# Side-chain swaps in a minibinder against a YdhG-like protein

The binder covers a patch of β-strands on a YdhG-like domain-containing protein from Flavobacteriaceae, along with neighbouring loops and a little of a helix. Aromatic and small nonpolar side chains line the strands, and several lysines lie around them.

Target sequence: MKPNPELKKFIKPYDEDIQKLTLELRNFIIDLVPQTNELIWDNYNAVAMAYSKSKKLKDAFCHIAVYTQHVNFGFNRGAELTSGNLKLNGKGKLIRHISIKKMKSFPKDEIKTLIWEAVGISEHLNRNLKDKNKKPKSIVMSVSEKKIRPNGNQNLKGL

Starting binder, 64 residues: MKEMTEEEKKEMKKLVNKAANFLREKKAKGGKLTENQIAEAWWITFPLLGLDEVKELAKKVLKE

Structure prediction before any mutation:
Amino acid sequence: MKPNPELKKFIKPYDEDIQKLTLELRNFIIDLVPQTNELIWDNYNAVAMAYSKSKKLKDAFCHIAVYTQHVNFGFNRGAELTSGNLKLNGKGKLIRHISIKKMKSFPKDEIKTLIWEAVGISEHLNRNLKDKNKKPKSIVMSVSEKKIRPNGNQNLKGL
Amino acid sequence: MKEMTEEEKKEMKKLVNKAANFLREKKAKGGKLTENQIAEAWWITFPLLGLDEVKELAKKVLKE
């Protein structure tokens, strides 16, 4: 699945390293789960993506949230994951995540195992997802009119 | 297994109130709440609430 042109537009105001990291993380998910849809929200606080074999957020197994200095990679039902030894962040009932500044520090092998477990949980909760999604899509779900994120590209030079 | 501090509890309440106010504004304009509006509220509370918790918040807003 090619990147949605709107995703590239939404992340363009971010620093180039954050743009590259976002695209690398999405490609990792899609390469691992090629039948997933990509659901995109251009929200006022983040550019957000959820990955689901349906077109519904309730069936999403993982997500990406893009911030100015890092990207969160997370699991919608992360509290239920038991594989491996990777410690996930989160104090809510279900959502767990890690914060990534560089692809080099992304724990690919541990995350791969967790993604497969998360997909299995989603398919257990909704058996219709076991049917193959023959035409995975990248879908813009909403675009916020108001954004508190930098659309301004001003970096404070070391003053 | 770290319990939330008082500062973290305050931040959680702030995010939940922000999501509730977002949903109230959408209800006031359209008379109902769509699945995508509930998803937007979920992202406002991110990473604290799960989708079912935000659905319960939406139900409370609709009863107001």
């Amino acid at each position: 699945m090619k990147p949605n042109p709107e995703l590239k537009k939404f992340i363009k105001p971010y620093d180039e390293d954050i743009q590259k990291l976002t695209l690398e993380l999405r490609n990792f998910i899609i390469d691992l789960v090629p039948q997933t849809n990509e659901l995109i929200w251009d929200n006022y606080n983040a550019v957000a993506m959820a990955y689901s074999k349906s077109k519904k957020l309730k069936d999403a197994f993982c997500h990406i949230a893009v911030y100015t200095q890092h990207v969160n990679f997370g699991f919608n039902r992360g509290a239920e994951l038991t594989s491996g030894n990777l410690k996930l962040n989160g104090k809510g009932k279900l959502i767990r995540h890690i914060s990534i500044k560089k692809m080099k520090s992304f724990p690919k092998d541990e995350i791969k195992t967790l993604i497969w477990e998360a997909v299995g949980i989603s398919e257990h909760l909704n058996r219709n997802l076991k049917d193959k999604n023959k035409k995975p899509k990248s879908i813009v779900m909403s675009v916020s009119e108001k954004k508190i994120r930098p659309n301004g590209n001003q970096n404070l030079k070391g003053l | 297994m770290k319990e939330m501090t008082e500062e973290e509890k305050k931040e959680m309440k702030k995010l939940v109130n922000k999501a509730a106010n977002f949903l109230r504004e959408k209800k006031a304009k359209g008379g109902k709440l769509t699945e995508n509006q509930i998803a937007e509220a979920w992202w406002i509370t991110f990473p604290l609430l799960g989708l079912d918790e935000v659905k319960e918040l939406a139900k409370k807003v609709l009863k107001e």

Every structure and every effect on binding described here is computed, not measured. Each variant is compared with the template, meaning the best design so far, which at first is the starting binder.

Variant 1. With glutamate 35 to aspartate and alanine 39 to aspartate, both in helix 2, the binder is predicted to lose affinity. In the template, Glu35 forms a salt bridge with target Lys56, and Ala39 rests against target Trp41. The variant cannot be placed reliably on the target, so its contacts are unknown. A shorter acid may struggle to reach the lysine, and a charge may sit badly against the tryptophan ring, but the two effects cannot be separated.

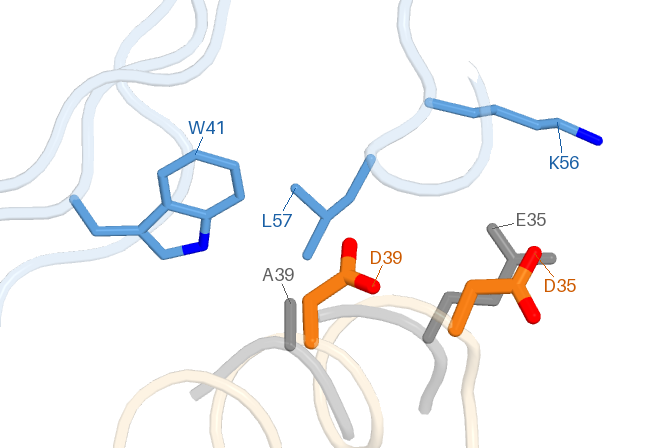
Glutamate 35 to aspartate and alanine 39 to aspartate, with old side chains in gray, new ones in orange, and target Trp41, Lys56 and Leu57 in blue. Throughout, dashed lines are the polar contacts of just the one model drawn; some don't hold up in repeat predictions, and the text doesn't count them.

Variant 2. Should the swaps asparagine 36 to serine and lysine 55 to glutamate be made, recognition of the target is expected to deteriorate. Binder Asn36, in helix 2, hydrogen-bonds to target Trp41 and to the backbone of target Met141, against which it also packs. Binder Lys55, in helix 3, only grazes target Lys58. Again no trustworthy arrangement of the complex emerges. Serine may be too short to bridge both partners of the asparagine, though the charge reversal could also contribute.

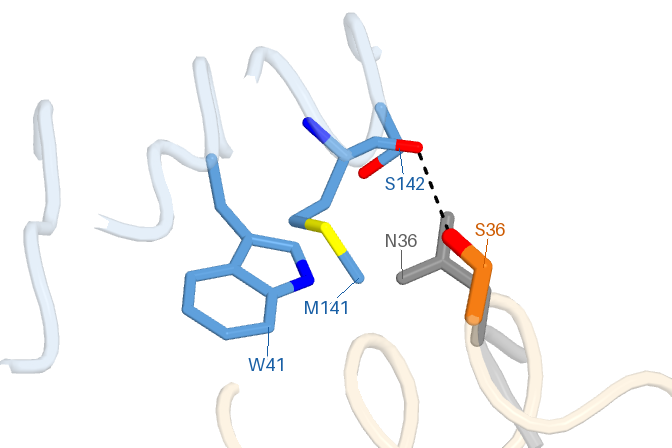
Asparagine 36 to serine, with target Trp41, Met141 and Ser142.

Variant 3. In the event of a swap of phenylalanine 46 to isoleucine, predicted affinity for the target increases. Either side chain, in the loop after helix 2, lies against target His63 and Ile95. Elsewhere, backbone hydrogen bonds appear between binder Glu40 and target Asn43 and between binder Trp43 and target Asn45, while binder Glu53 loses its salt bridge to target Lys93. Removing the bulky ring may let helix 2 settle more closely against the target. This variant becomes the template.

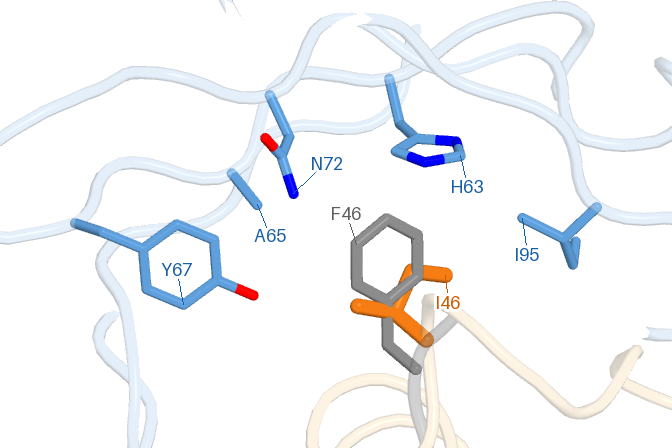
Phenylalanine 46 to isoleucine, with target His63, Ala65, Tyr67 and Ile95.

Variant 4. Taking lysine 18 to isoleucine together with glutamate 40 to glutamine, I'd call the pair a predicted winner for binding the target. Binder Lys18, in helix 1, has no lasting contact, whereas Ile18 meets target Tyr44. In helix 2, Gln40 repeats what the glutamate does: it touches target Asn43 and Ser142, with a backbone hydrogen bond to the first and a hydrogen bond to the second. The new nonpolar contact with the tyrosine ring is the more visible explanation, although removing the charge at position 40 may help too. Both swaps enter the template.

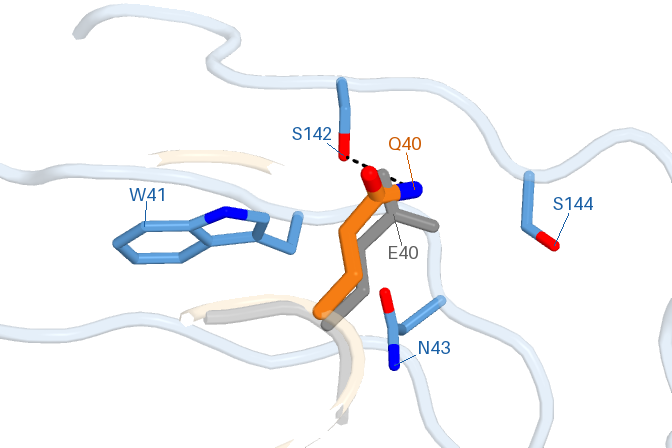
Glutamate 40 to glutamine, with target Trp41, Asn43, Ser142 and Ser144.

Variant 5. Per the calculations, lysine 14 to methionine appears to compromise binding. Neither side chain at this helix 1 position keeps in touch with the target, so the contacts do not explain the result. The template retains Lys14.

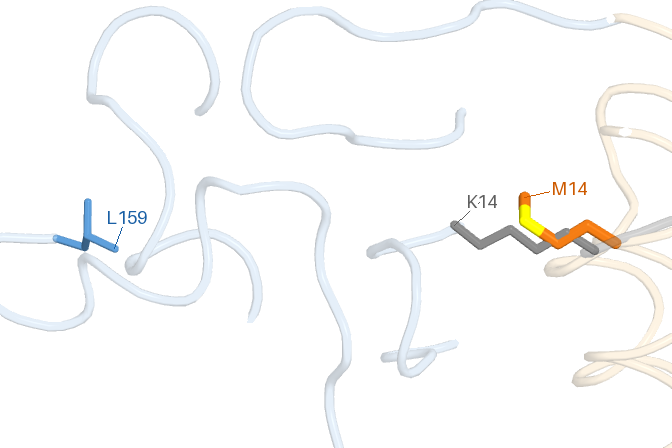
Lysine 14 to methionine, with target Leu159.

Variant 6. Tryptophan 43 to phenylalanine likely disfavors complex formation, as modelled. From helix 2, binder Trp43 spreads over target Trp41, Asn43, Ala48, Met49, Ala50 and His63, and makes a backbone hydrogen bond to target Asn45. Phenylalanine reaches only target Trp41 and Ala48, and binder Glu53 also slips off target Lys93. The target's small alanines probably leave a hollow that the double ring of tryptophan fills better than a single ring can. Trp43 stays.

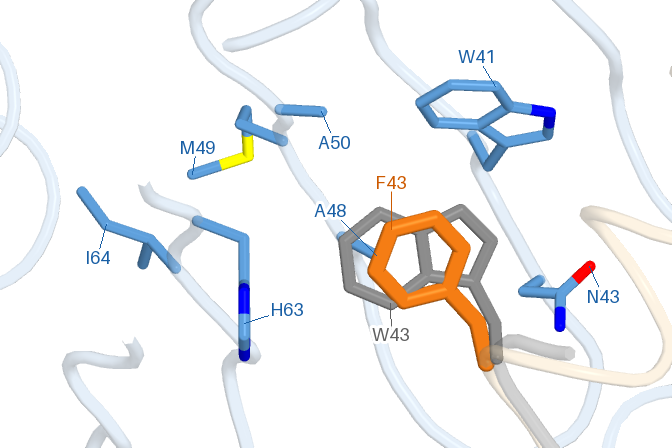
Tryptophan 43 to phenylalanine, with target Trp41, Asn43, Ala48, Met49, Ala50 and His63.

Variant 7. The asparagine 36 to aspartate variant of the binder loses predicted affinity. Aspartate keeps the hydrogen bond to target Trp41 but gives up both the backbone bond and the packing with target Met141. Binder Gln40 also stops packing against target Ser142. An amide can both donate and accept hydrogen bonds, whereas a carboxylate of similar shape can only accept, so this site plausibly needs the donor as well. The template keeps Asn36.

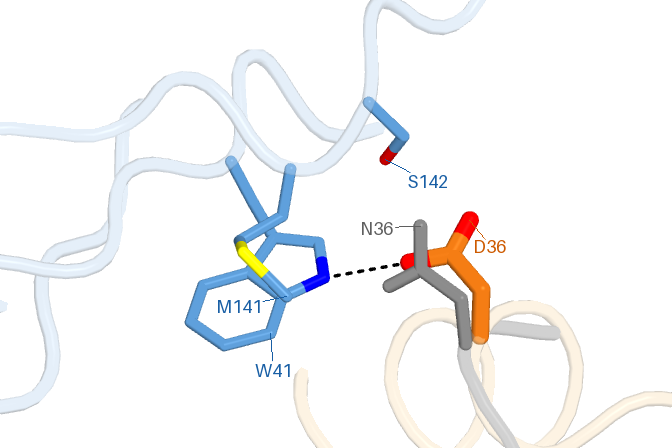
Asparagine 36 to aspartate, with target Trp41, Met141 and Ser142.

Variant 8. Should isoleucine 44 be swapped to threonine, modelled recognition of the target deteriorates. Both residues lean on target Tyr44 from helix 2, but the threonine variant lacks the template's backbone hydrogen bond from this position to target Asn45. Threonine is branched like isoleucine, yet smaller and more polar. It may cover the ring less well and let the backbone shift. Ile44 is retained.

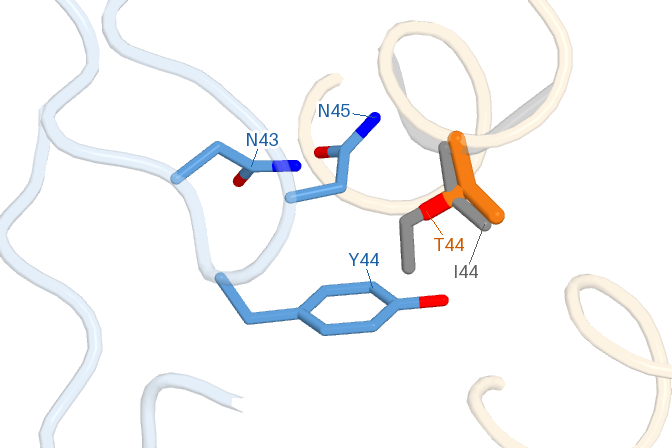
Isoleucine 44 to threonine, with target Asn43, Tyr44 and Asn45.

Variant 9. I'd call isoleucine 18 to asparagine a predicted loser for binding the target. Where Ile18 packs against target Tyr44, asparagine merely brushes it. Elsewhere, binder Trp42 picks up target His63 and binder Trp43 loses target Asn43. With Gln40 unchanged, this result supports the idea that a nonpolar side chain at position 18 is useful in its own right. Ile18 stays in the template.

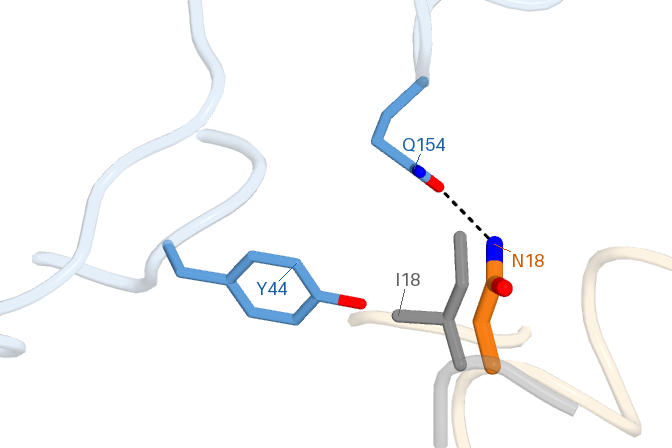
Isoleucine 18 to asparagine, with target Tyr44 and Gln154.

Variant 10. Per the prediction, glutamate 53 to leucine appears to compromise binding severely. Binder Glu53, in helix 3, lies along target Lys93, while leucine finds no stable partner. The losses spread: binder Met4 leaves target Lys91, binder Glu35 loses its salt bridge to target Lys56, and binder Trp43 loses target Ala50. Even without a salt bridge of its own in this template, the acid may help orient the binder through attraction to the lysine-bearing loop. Glu53 is kept.

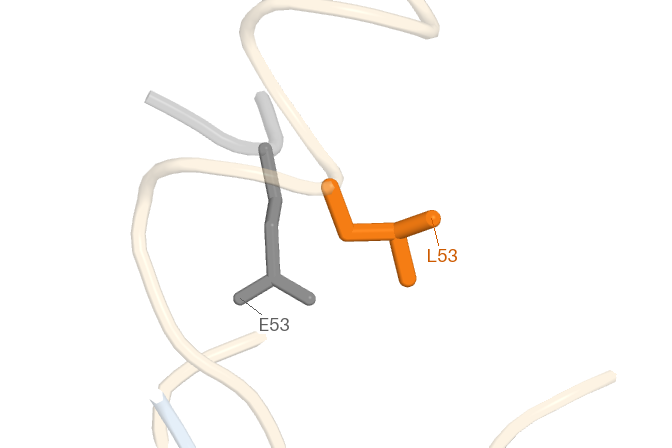
Glutamate 53 to leucine, with the old binder laid onto the new pose and no target residue close enough to draw.

Variant 11. Leucine 48 to tyrosine likely favors complex formation, according to the modelling. Both side chains, in the loop between helices 2 and 3, only skim target Gly92 and Lys93. Binder Trp42 gains contact with target His63, while binder Ile46 no longer packs against target His63 or Ile95. The tyrosine's own contacts do not explain the gain, which may come from a rearrangement of the loop. Tyr48 joins the template.

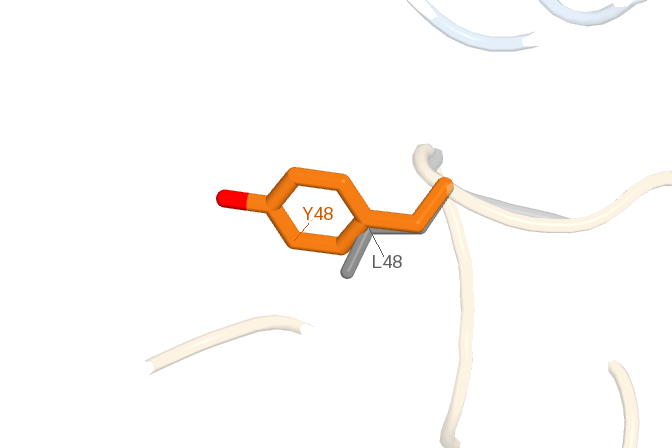
Leucine 48 to tyrosine, with no target residue near enough to draw.

Variant 12. In the event of methionine 4 to glutamate plus glutamate 8 to phenylalanine, computed affinity for the target decreases. Binder Met4, in the opening loop, and Glu8, in helix 1, both touch target Lys91, and Glu8 also pairs with its charge. In the variant, Glu4 makes no persistent contact, and Phe8 touches the lysine but cannot form a salt bridge. Moving the acid therefore fails to restore the ion pair, though either swap could account for the decline. Neither is kept.

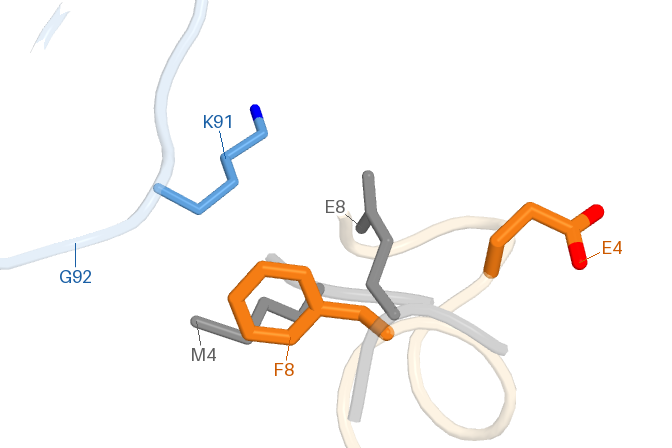
Methionine 4 to glutamate and glutamate 8 to phenylalanine, with target Lys91 and Gly92.

Variant 13. The glutamate 3 to tyrosine variant of the binder is predicted to keep about the same affinity. This residue of the opening loop makes a backbone hydrogen bond to target Lys91 before and after the swap. A contact made through the main chain plausibly depends little on the side chain. The template stays as it is.

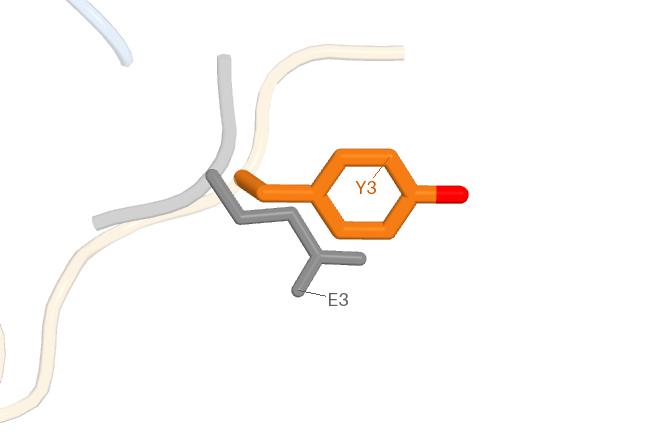
Glutamate 3 to tyrosine, with no target residue close enough to show.

Variant 14. Should alanine 39 to tyrosine and proline 47 to tyrosine be made together, recognition of the target is expected to deteriorate sharply. In the template, Ala39 sits against target Trp41, and Pro47, in the loop after helix 2, against target His97. The variant yields no dependable model of the complex. A large ring may not fit where alanine's methyl group does, and losing proline may loosen the loop, but neither explanation is tested alone. Both swaps are dropped.

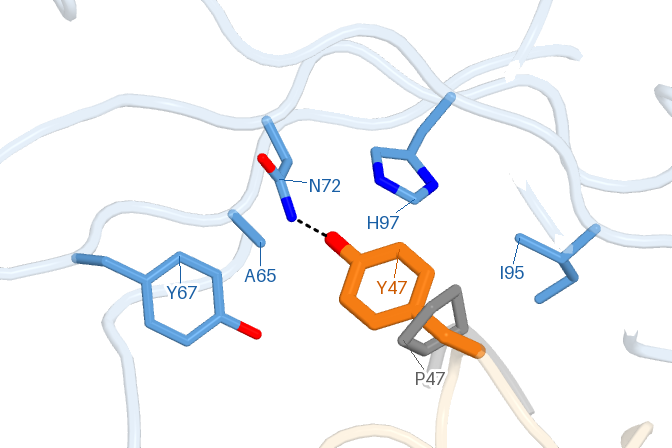
Proline 47 to tyrosine, with target Ala65, Tyr67, Asn72, Ile95 and His97.

Variant 15. I'd call isoleucine 46 to glycine roughly neutral for predicted binding to the target. In this template, Ile46 has only glancing contact with target His63, Ala65 and Tyr67, and glycine just reaches the last of these. Binder Ile44 gains a backbone hydrogen bond to target Asn45, while binder Glu8 lets go of target Lys91 and binder Asn36 stops packing against target Met141. The earlier gain at position 46 may therefore owe more to removing phenylalanine than to adding isoleucine, although the loop has since acquired Tyr48. Ile46 remains.

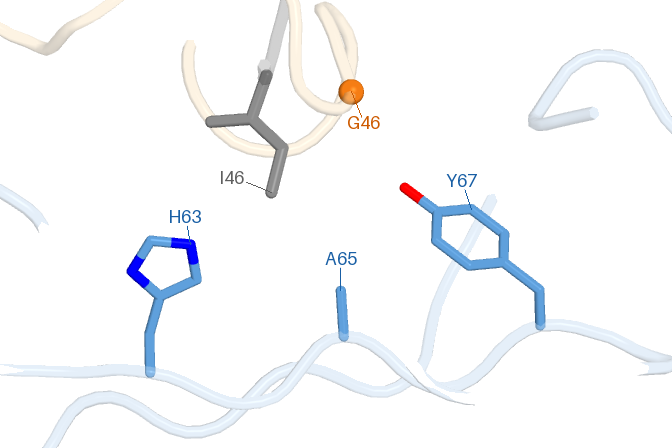
Isoleucine 46 to glycine, with target His63, Ala65 and Tyr67.

Variant 16. Per the calculations, lysine 2 to glutamine with tryptophan 43 to leucine appears to compromise binding. Leu43 still meets target Trp41, Asn43 and Ala48, but misses Met49, Ala50 and His63. In the binder's opening loop, Gln2 makes a backbone hydrogen bond to target Lys91, which Lys2 hardly reaches, while binder Glu3 and Glu8 lose their hold on that lysine. Binder Ile44 and Ile46 gain backbone hydrogen bonds to target Asn45 and Tyr67 respectively, and Ile46 regains target Ile95. Given variant 6, the smaller side chain at position 43 is the likelier cause, though it is not isolated here. Neither swap is kept.

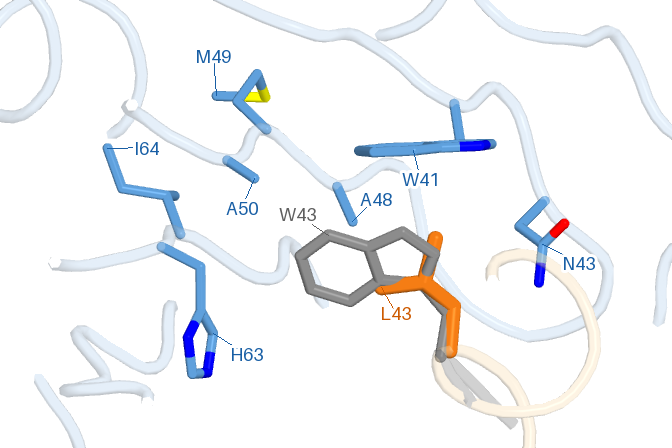
Tryptophan 43 to leucine, with target Trp41, Asn43, Ala48, Met49, Ala50 and His63.

The best design overall is variant 11, which carries lysine 18 to isoleucine, glutamate 40 to glutamine, phenylalanine 46 to isoleucine and leucine 48 to tyrosine. Its predicted binding ranks far above that of the starting binder, and its interface is modelled with confidence.

Final binder: MKEMTEEEKKEMKKLVNIAANFLREKKAKGGKLTENQIAQAWWITIPYLGLDEVKELAKKVLKE

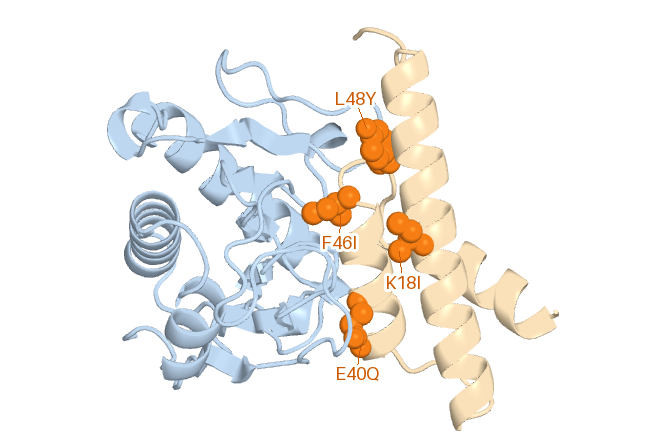
The whole final complex, with the target in pale blue, the binder in pale orange and the side chains that differ from the start as orange spheres.

Against this target, the predictions favor an interface carried by binder helix 2. Position 43 does best with a broad tryptophan over the target's strands, and position 36 with an amide linking target Trp41 and Met141. Nonpolar isoleucines at binder positions 18 and 44 suit target Tyr44. Binder Ala39, Trp42, Pro47 and Leu51 supply further packing, though none is tested alone.

Around this core, the favored design sets its Glu8, Glu35 and Glu53 against target Lys91, Lys56 and Lys93 respectively, with the clearest evidence for Glu53. Glutamine serves at binder position 40, and tyrosine is preferred to leucine at 48, while position 3 tolerates tyrosine and 46 tolerates glycine. The predictions argue against shrinking Trp43, placing aspartate at 36, putting polar residues at 18 or 44, and using phenylalanine at 46 or methionine at 14. They argue most strongly against leucine at 53 and against tyrosines at 39 and 47 together.